Biochemist: The target is a bacterial CENP-V/GFA domain-containing protein, possibly just one domain of it.

Target sequence: MVDVVLKCRCGAVQGMARDVSARSVTRAVCYCDDCQAFACYLGRETTILDEYGGTEVFQMTPAQIDIRRGTQQLRCVRLTAGGMYRWYTACCHTPVANTVSARLPFVAVIHAFMDATGVPDNHLGPVRFRVQGRHARGTPPYRTVYKGFPARMLLRVLPRLLLAILRRQHRPTPFFDATGRPVVTPHVLAA

Starting minibinder: DDKIEKAMKDFLKDLKRILKNNPPDDDDDDEIVRELMEAFAKFFKKVYGDDDDVKQFFDFFFR

How does this design sit?

Structural biologist: It has three helices. The first two cover a hydrophobic helical stretch of the target from Ala151 to Leu166, while the third reaches the target's loops around Met84, Val100 and Phe149. All structures and binding effects here come from computation, not from experiment.

Biochemist: The starting design is our reference, the best so far. What does D50N+F60Y do to it? Binder Asp50 forms a salt bridge with target Arg103, and Phe60 rests on target Gly83, Met84 and Val100.

Structural biologist: Predicted binding is about unchanged, so the reference stays. Asn50 hydrogen-bonds to Arg103, perhaps replacing much of the salt bridge, and Tyr60 lies against target Asp34 and Met84.

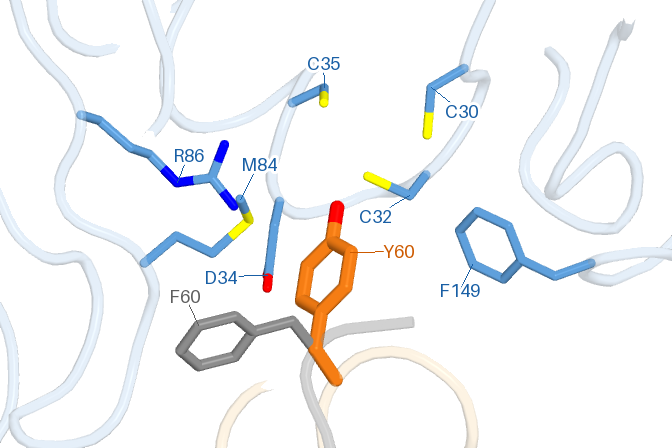
F60Y near target Asp34, Met84 and Phe149, with the old side chain gray, the new one orange and target residues blue. In every panel, a dashed line is a polar contact in that particular model; the discussion ignores those that don't recur across predictions.

Biochemist: And I4L+V47I? Binder Ile4 contacts target Leu166, and Val47 grazes target Ile165.

Structural biologist: The modelled interface holds steady, and neither mutation is kept. Both new side chains are similarly hydrophobic and repeat the old contacts.

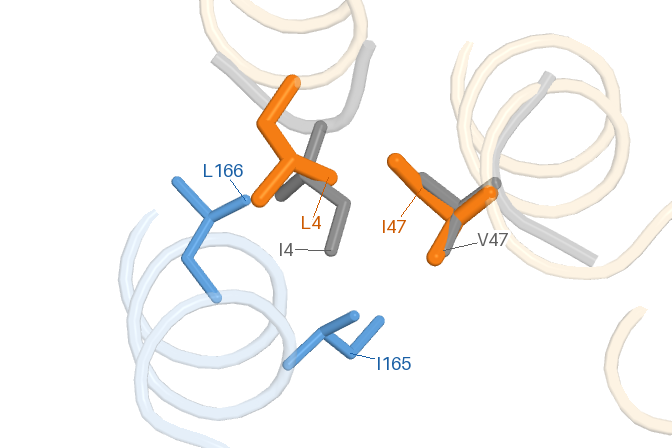
I4L and V47I beside target Ile165 and Leu166.

Biochemist: F60W+F61Y changes neighboring rings. Binder Phe60 lies by target Gly83, Met84 and Val100, and Phe61 on target Phe149.

Structural biologist: No real change is expected, so the reference stands. Trp60 meets Met84 and Phe149, while Tyr61 adds target Leu154 and a hydrogen bond to Phe149's backbone. Binder Phe57 loses target Leu104, possibly offsetting those gains.

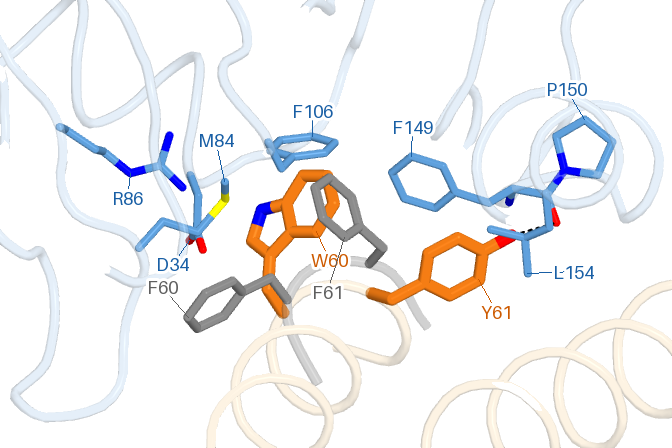
F60W and F61Y near target Met84, Phe149 and Leu154.

Biochemist: What about F11N+D26L? Binder Phe11 leans on target Leu162, and Asp26 pairs with target Arg152.

Structural biologist: It is a far poorer predicted binder and is dropped. The binder's placement is too uncertain to read contacts from. Losing a hydrophobic ring, a salt bridge or both could be responsible.

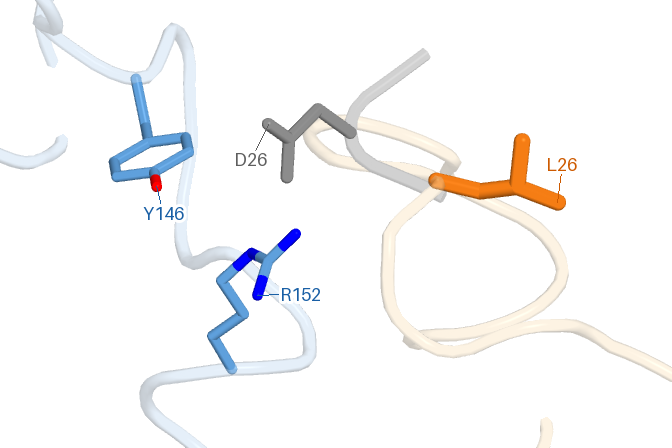
D26L with target Tyr146 and Arg152.

Biochemist: In M8F+Y48E, binder Met8 starts against target Leu162 and Leu166, and Tyr48 against target Arg103.

Structural biologist: Predicted binding stays level, and we keep the reference. Phe8 retains only Leu162, and Glu48 hydrogen-bonds to Arg103 through its own backbone. Opposite charges evidently don't guarantee a salt bridge.

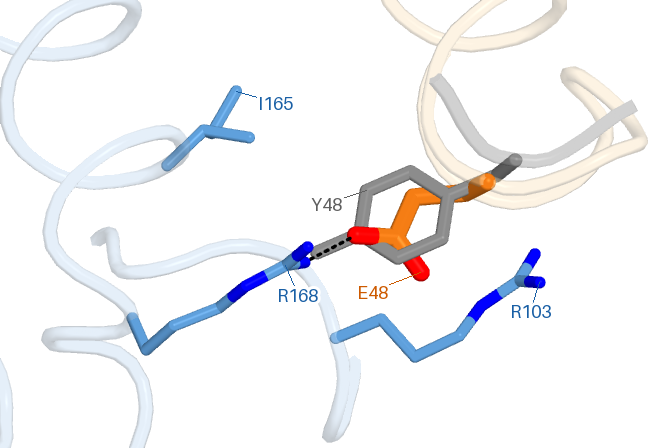
Y48E near target Arg103, Ile165 and Arg168.

Biochemist: How does F44I+V47M fare? Binder Phe44 spans target Arg103, Leu104 and Ile165, while Val47 just brushes Ile165.

Structural biologist: The modelled interface deteriorates, so both are discarded. Ile44 hardly reaches Leu104 or Ile165, Met47 makes only glancing contacts, and binder Phe57 loses Leu104. Isoleucine is probably too short to fill the ring's space.

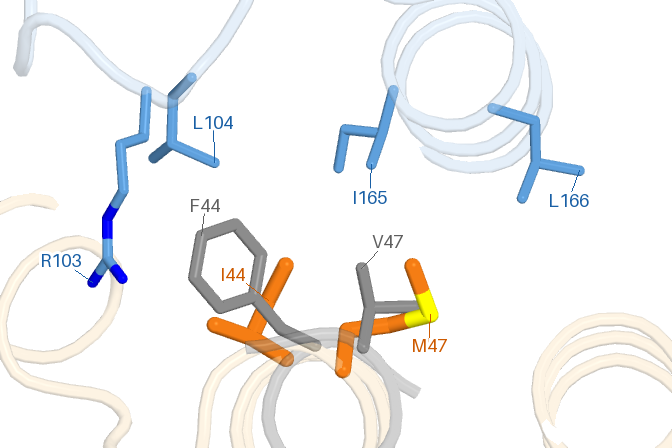
F44I and V47M with target Arg103, Leu104, Ile165 and Leu166.

Biochemist: Take D53I+R63N. Binder Asp53 hydrogen-bonds to target Ser101 and pairs with target Arg103; binder Arg63 forms salt bridges with target Asp33 and Asp34.

Structural biologist: This is expected to hurt badly, and the reference remains. Ile53 merely rests against Arg103, and Asn63 skims the surface. Removing charge pairs at both sites likely explains it, though their shares are unclear.

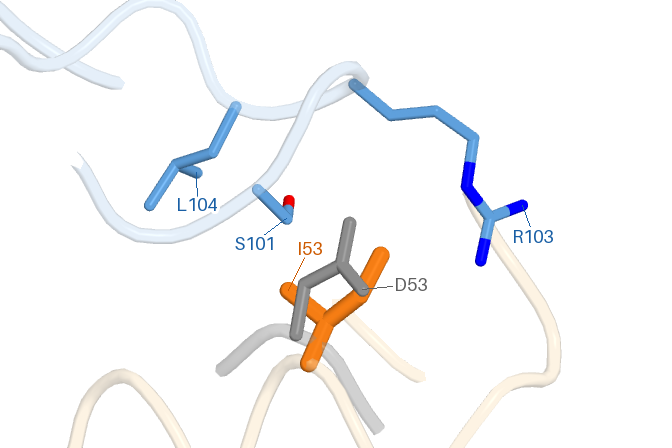
D53I beside target Ser101, Arg103 and Leu104.

Biochemist: And L36V+R63I? Binder Leu36 sits on target Leu154 and Leu155, and Arg63 has those same salt bridges.

Structural biologist: That is a poorer predicted binder, so it is set aside. Val36 keeps only Leu154, and Ile63 scarcely meets target Asp34. Binder Leu15 picks up Leu155, apparently too little to offset the shorter side chain and lost charge.

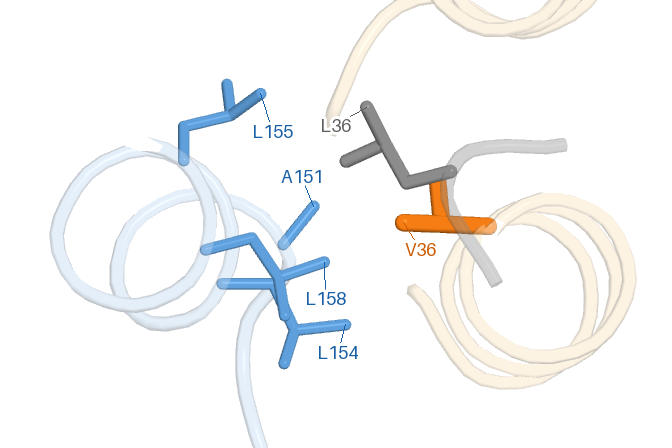
L36V near target Ala151, Leu154, Leu155 and Leu158.

Biochemist: What of D28E+F57L? Binder Asp28 has no lasting contact, while Phe57 touches target Val100, Leu104, Phe106 and Leu161.

Structural biologist: The modelled interface improves, making this the reference. Glu28 lies against target Tyr146 and Lys147 and hydrogen-bonds to the backbones of Lys147 and Gly148. Leu57 keeps Val100 and Leu104, and binder Gln56 gains a hydrogen bond to Val100's backbone. Glutamate's extra reach plausibly helps, but the smaller leucine may also let the helix settle.

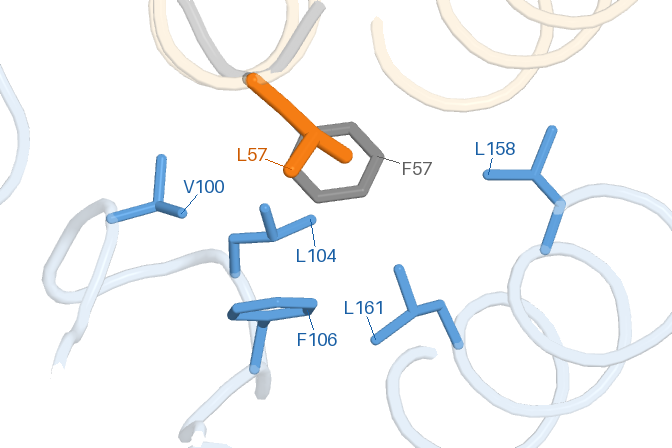
F57L among target Val100, Leu104, Phe106 and Leu161.

Biochemist: Now F60T+F61M. In this reference, binder Phe60 touches target Met84 and Phe149, and Phe61 touches target Phe149 and Leu154.

Structural biologist: It is a better predicted binder and becomes the reference. Thr60 retains Met84. Met61 keeps both hydrophobic partners, and its backbone hydrogen-bonds to target Gln132. Some packing is lost elsewhere, so contacts only partly explain this; less bulk may ease the fit.

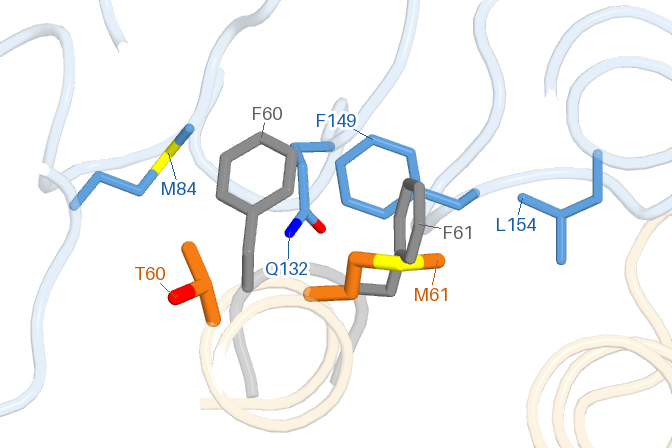
F60T and F61M with target Met84, Gln132, Phe149 and Leu154.

Biochemist: How about L15Y+F44L? Binder Leu15 meets target Leu155, and Phe44 still covers target Arg103, Leu104 and Ile165.

Structural biologist: The pair is expected to hurt and isn't kept. Tyr15 adds target Pro159 and a hydrogen bond to Leu155's backbone, but Leu44 makes only faint contact. That echoes Ile44, suggesting the position needs its ring.

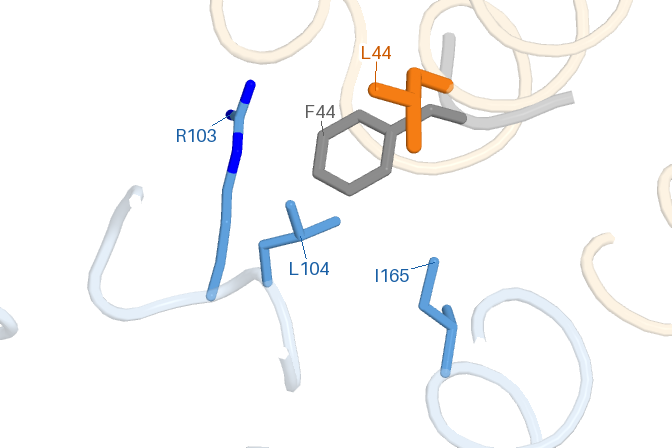
F44L beside target Arg103, Leu104 and Ile165.

Biochemist: Consider D25L+V33K. Binder Asp25 has no stable partner, and Val33 rests on target Ala151 and Leu154.

Structural biologist: Here the modelled interface improves, and both mutations enter the reference. Leu25 lies on target Ala151 and Arg152. Lys33 keeps valine's partners and reaches target Phe149, hydrogen-bonding to its backbone; lysine's long stem can pack while its tip bonds. Binder Asp27 also bonds to Ala151's backbone, and Phe11 gains target Leu158 and Pro159. Either mutation could be driving this.

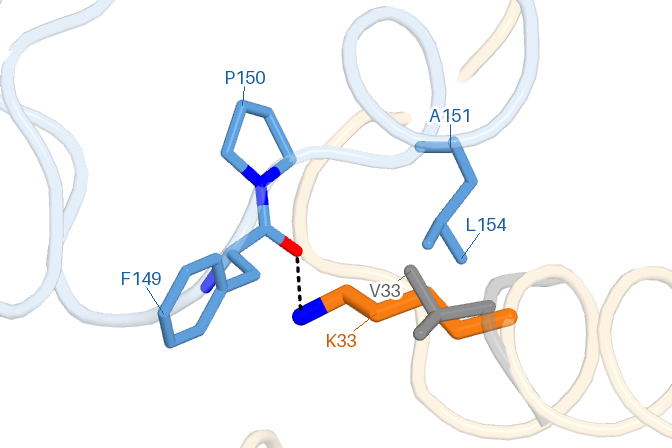
V33K with target Phe149, Pro150, Ala151 and Leu154.

Biochemist: What happens with E28P+D50N? Binder Glu28 touches target Tyr146 and bonds to target Lys147's backbone, while Asp50 pairs with target Arg103.

Structural biologist: The result is a much poorer predicted binder, and we drop it. Pro28 has no lasting contact, while Asn50 hydrogen-bonds to Arg103. Since D50N was tolerated earlier alongside F60Y, suspicion falls on proline, which lacks glutamate's polar tip and constrains the loop.

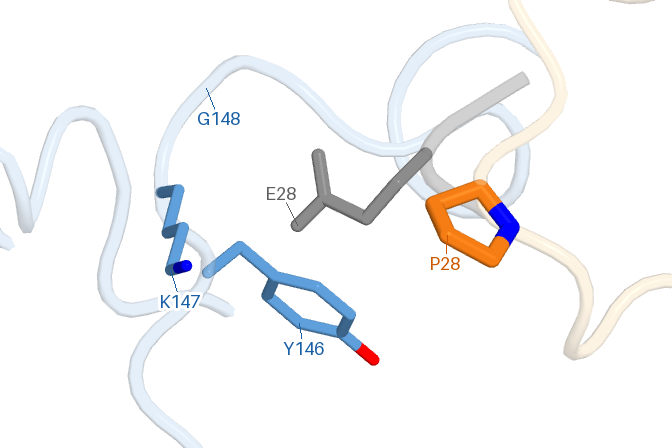
E28P near target Tyr146, Lys147 and Gly148.

Biochemist: And F40L+M61V? Binder Phe40 nestles among target Leu104, Leu158, Leu161, Leu162 and Ile165. Met61 contacts target Gln132, Phe149 and Leu154.

Structural biologist: The modelled interface deteriorates sharply, so the reference stays. Leu40 holds only Leu158 and Leu162, and Val61 shifts to target Met84 and Phe106. Both side chains seem too small for their former sites.

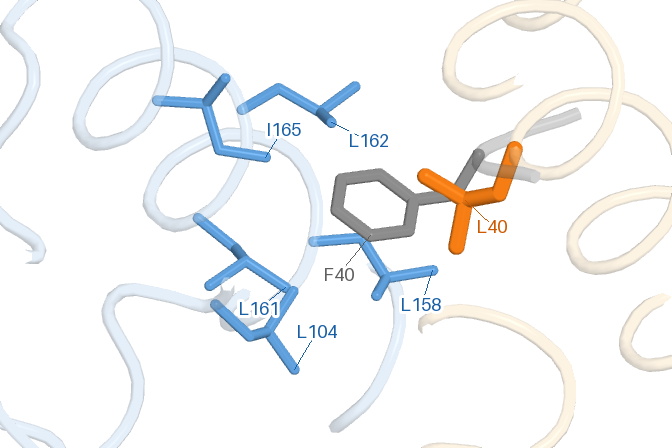
F40L among target Leu104, Leu158, Leu161, Leu162 and Ile165.

Biochemist: In D26I+F43M, binder Asp26 by now only grazes target Ala151, while Phe43 covers target Leu162, Ile165 and Leu166.

Structural biologist: Those mutations are expected to hurt, and are left out. Ile26 stays marginal, and Met43 keeps just Leu162. A flat ring probably covers this hydrophobic patch better than a slender chain.

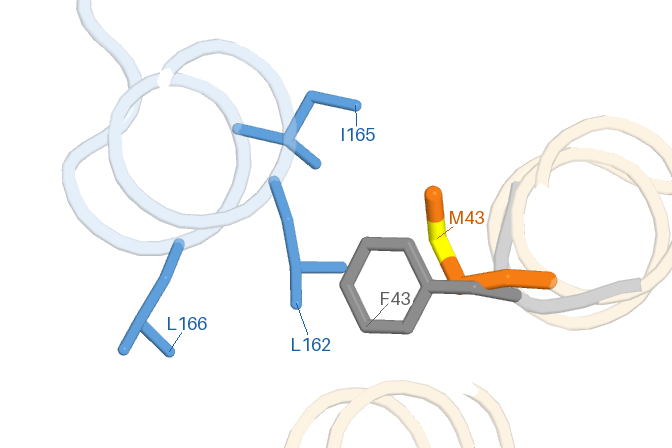
F43M beside target Leu162, Ile165 and Leu166.

Biochemist: What about E28L+D50E? Again, binder Glu28 holds target Tyr146 and Lys147, and Asp50 holds target Arg103.

Structural biologist: It is a far poorer predicted binder and is discarded. Glu50 preserves the salt bridge, but Leu28 finds no steady partner. Together with the proline result, this suggests that position 28 relies on glutamate's hydrogen bonding.

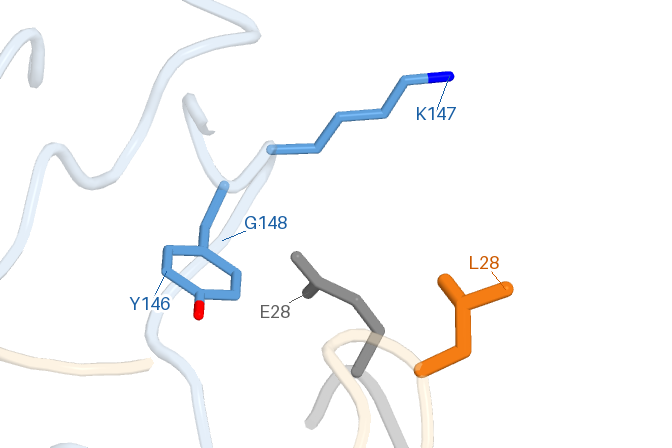
E28L near target Tyr146, Lys147 and Gly148.

Biochemist: Then F40A+R63H? Binder Phe40 fills the site between target Leu104 and the hydrophobic helix, and Arg63 pairs with target Asp34.

Structural biologist: The modelled interface deteriorates severely, so neither is adopted. Ala40 touches only target Leu158, probably leaving a gap. His63 contacts target Cys32 and hydrogen-bonds to target Asp33, but the salt bridge is gone, which may add to the cost.

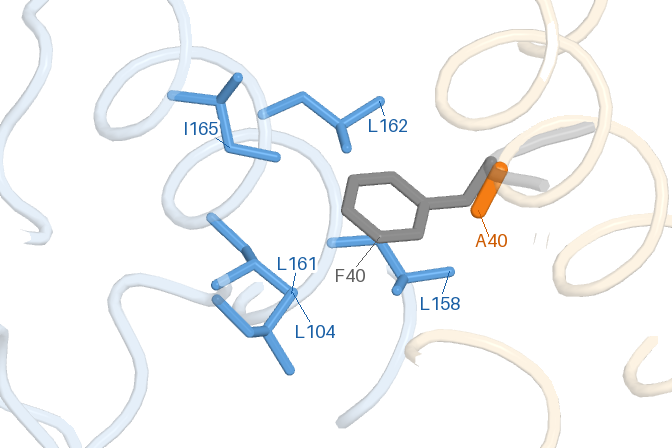
F40A with target Leu104, Leu158, Leu161, Leu162 and Ile165.

Biochemist: And K13D+Q56K? Binder Lys13 has no regular target contact. Gln56 rests on target Val100 and hydrogen-bonds to the backbones of target Gly83 and Val100.

Structural biologist: Predicted binding is essentially the same, and the reference stands. Asp13 stays off the interface. Lys56 keeps the Val100 packing but loses the hydrogen bonds and approaches the positive target Arg78. The contacts don't explain why that costs so little.

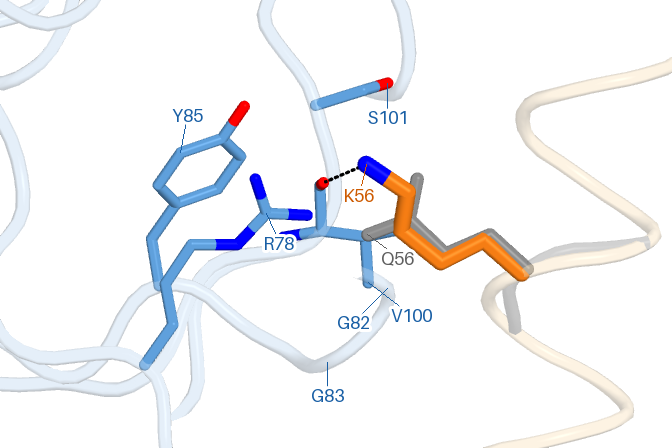
Q56K near target Arg78, Gly83 and Val100.

Biochemist: Which design is best overall?

Structural biologist: The one carrying D25L+D28E+V33K+F57L+F60T+F61M. It is a far better predicted binder than the start, with a confidently modelled interface.

Final sequence: DDKIEKAMKDFLKDLKRILKNNPPLDDEDDEIKRELMEAFAKFFKKVYGDDDDVKQLFDTMFR

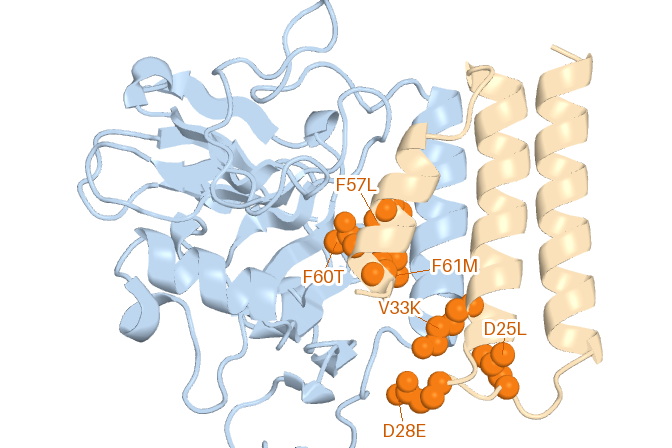
The whole final complex, with the target pale blue, the binder pale orange and side chains that differ from the start as orange spheres.

Biochemist: So what does this target want from a binder?

Structural biologist: Mutations came in pairs, so individual roles are inferred. The predictions favor phenylalanines at binder positions 40, 43 and 44, covering target Leu104 and the helical face from Leu158 to Leu166, supported by binder Phe11 and Leu36. On the third helix they favor less bulk: binder Leu57, Thr60 and Met61.

Along the target stretch from Tyr146 to Arg152, they favor long side chains that can hydrogen-bond to backbone, such as binder Glu28 and Lys33, with Asp27 bonding nearby and Leu25 adding packing. They also favor binder Asp53 facing target Arg103 and binder Arg63 facing target Asp34, whereas binder position 50 seems to tolerate a neutral polar residue.

The changes to avoid, by these predictions, are shrinking the second helix's phenylalanines, putting proline or leucine at binder position 28, and removing the charges at binder positions 53 and 63.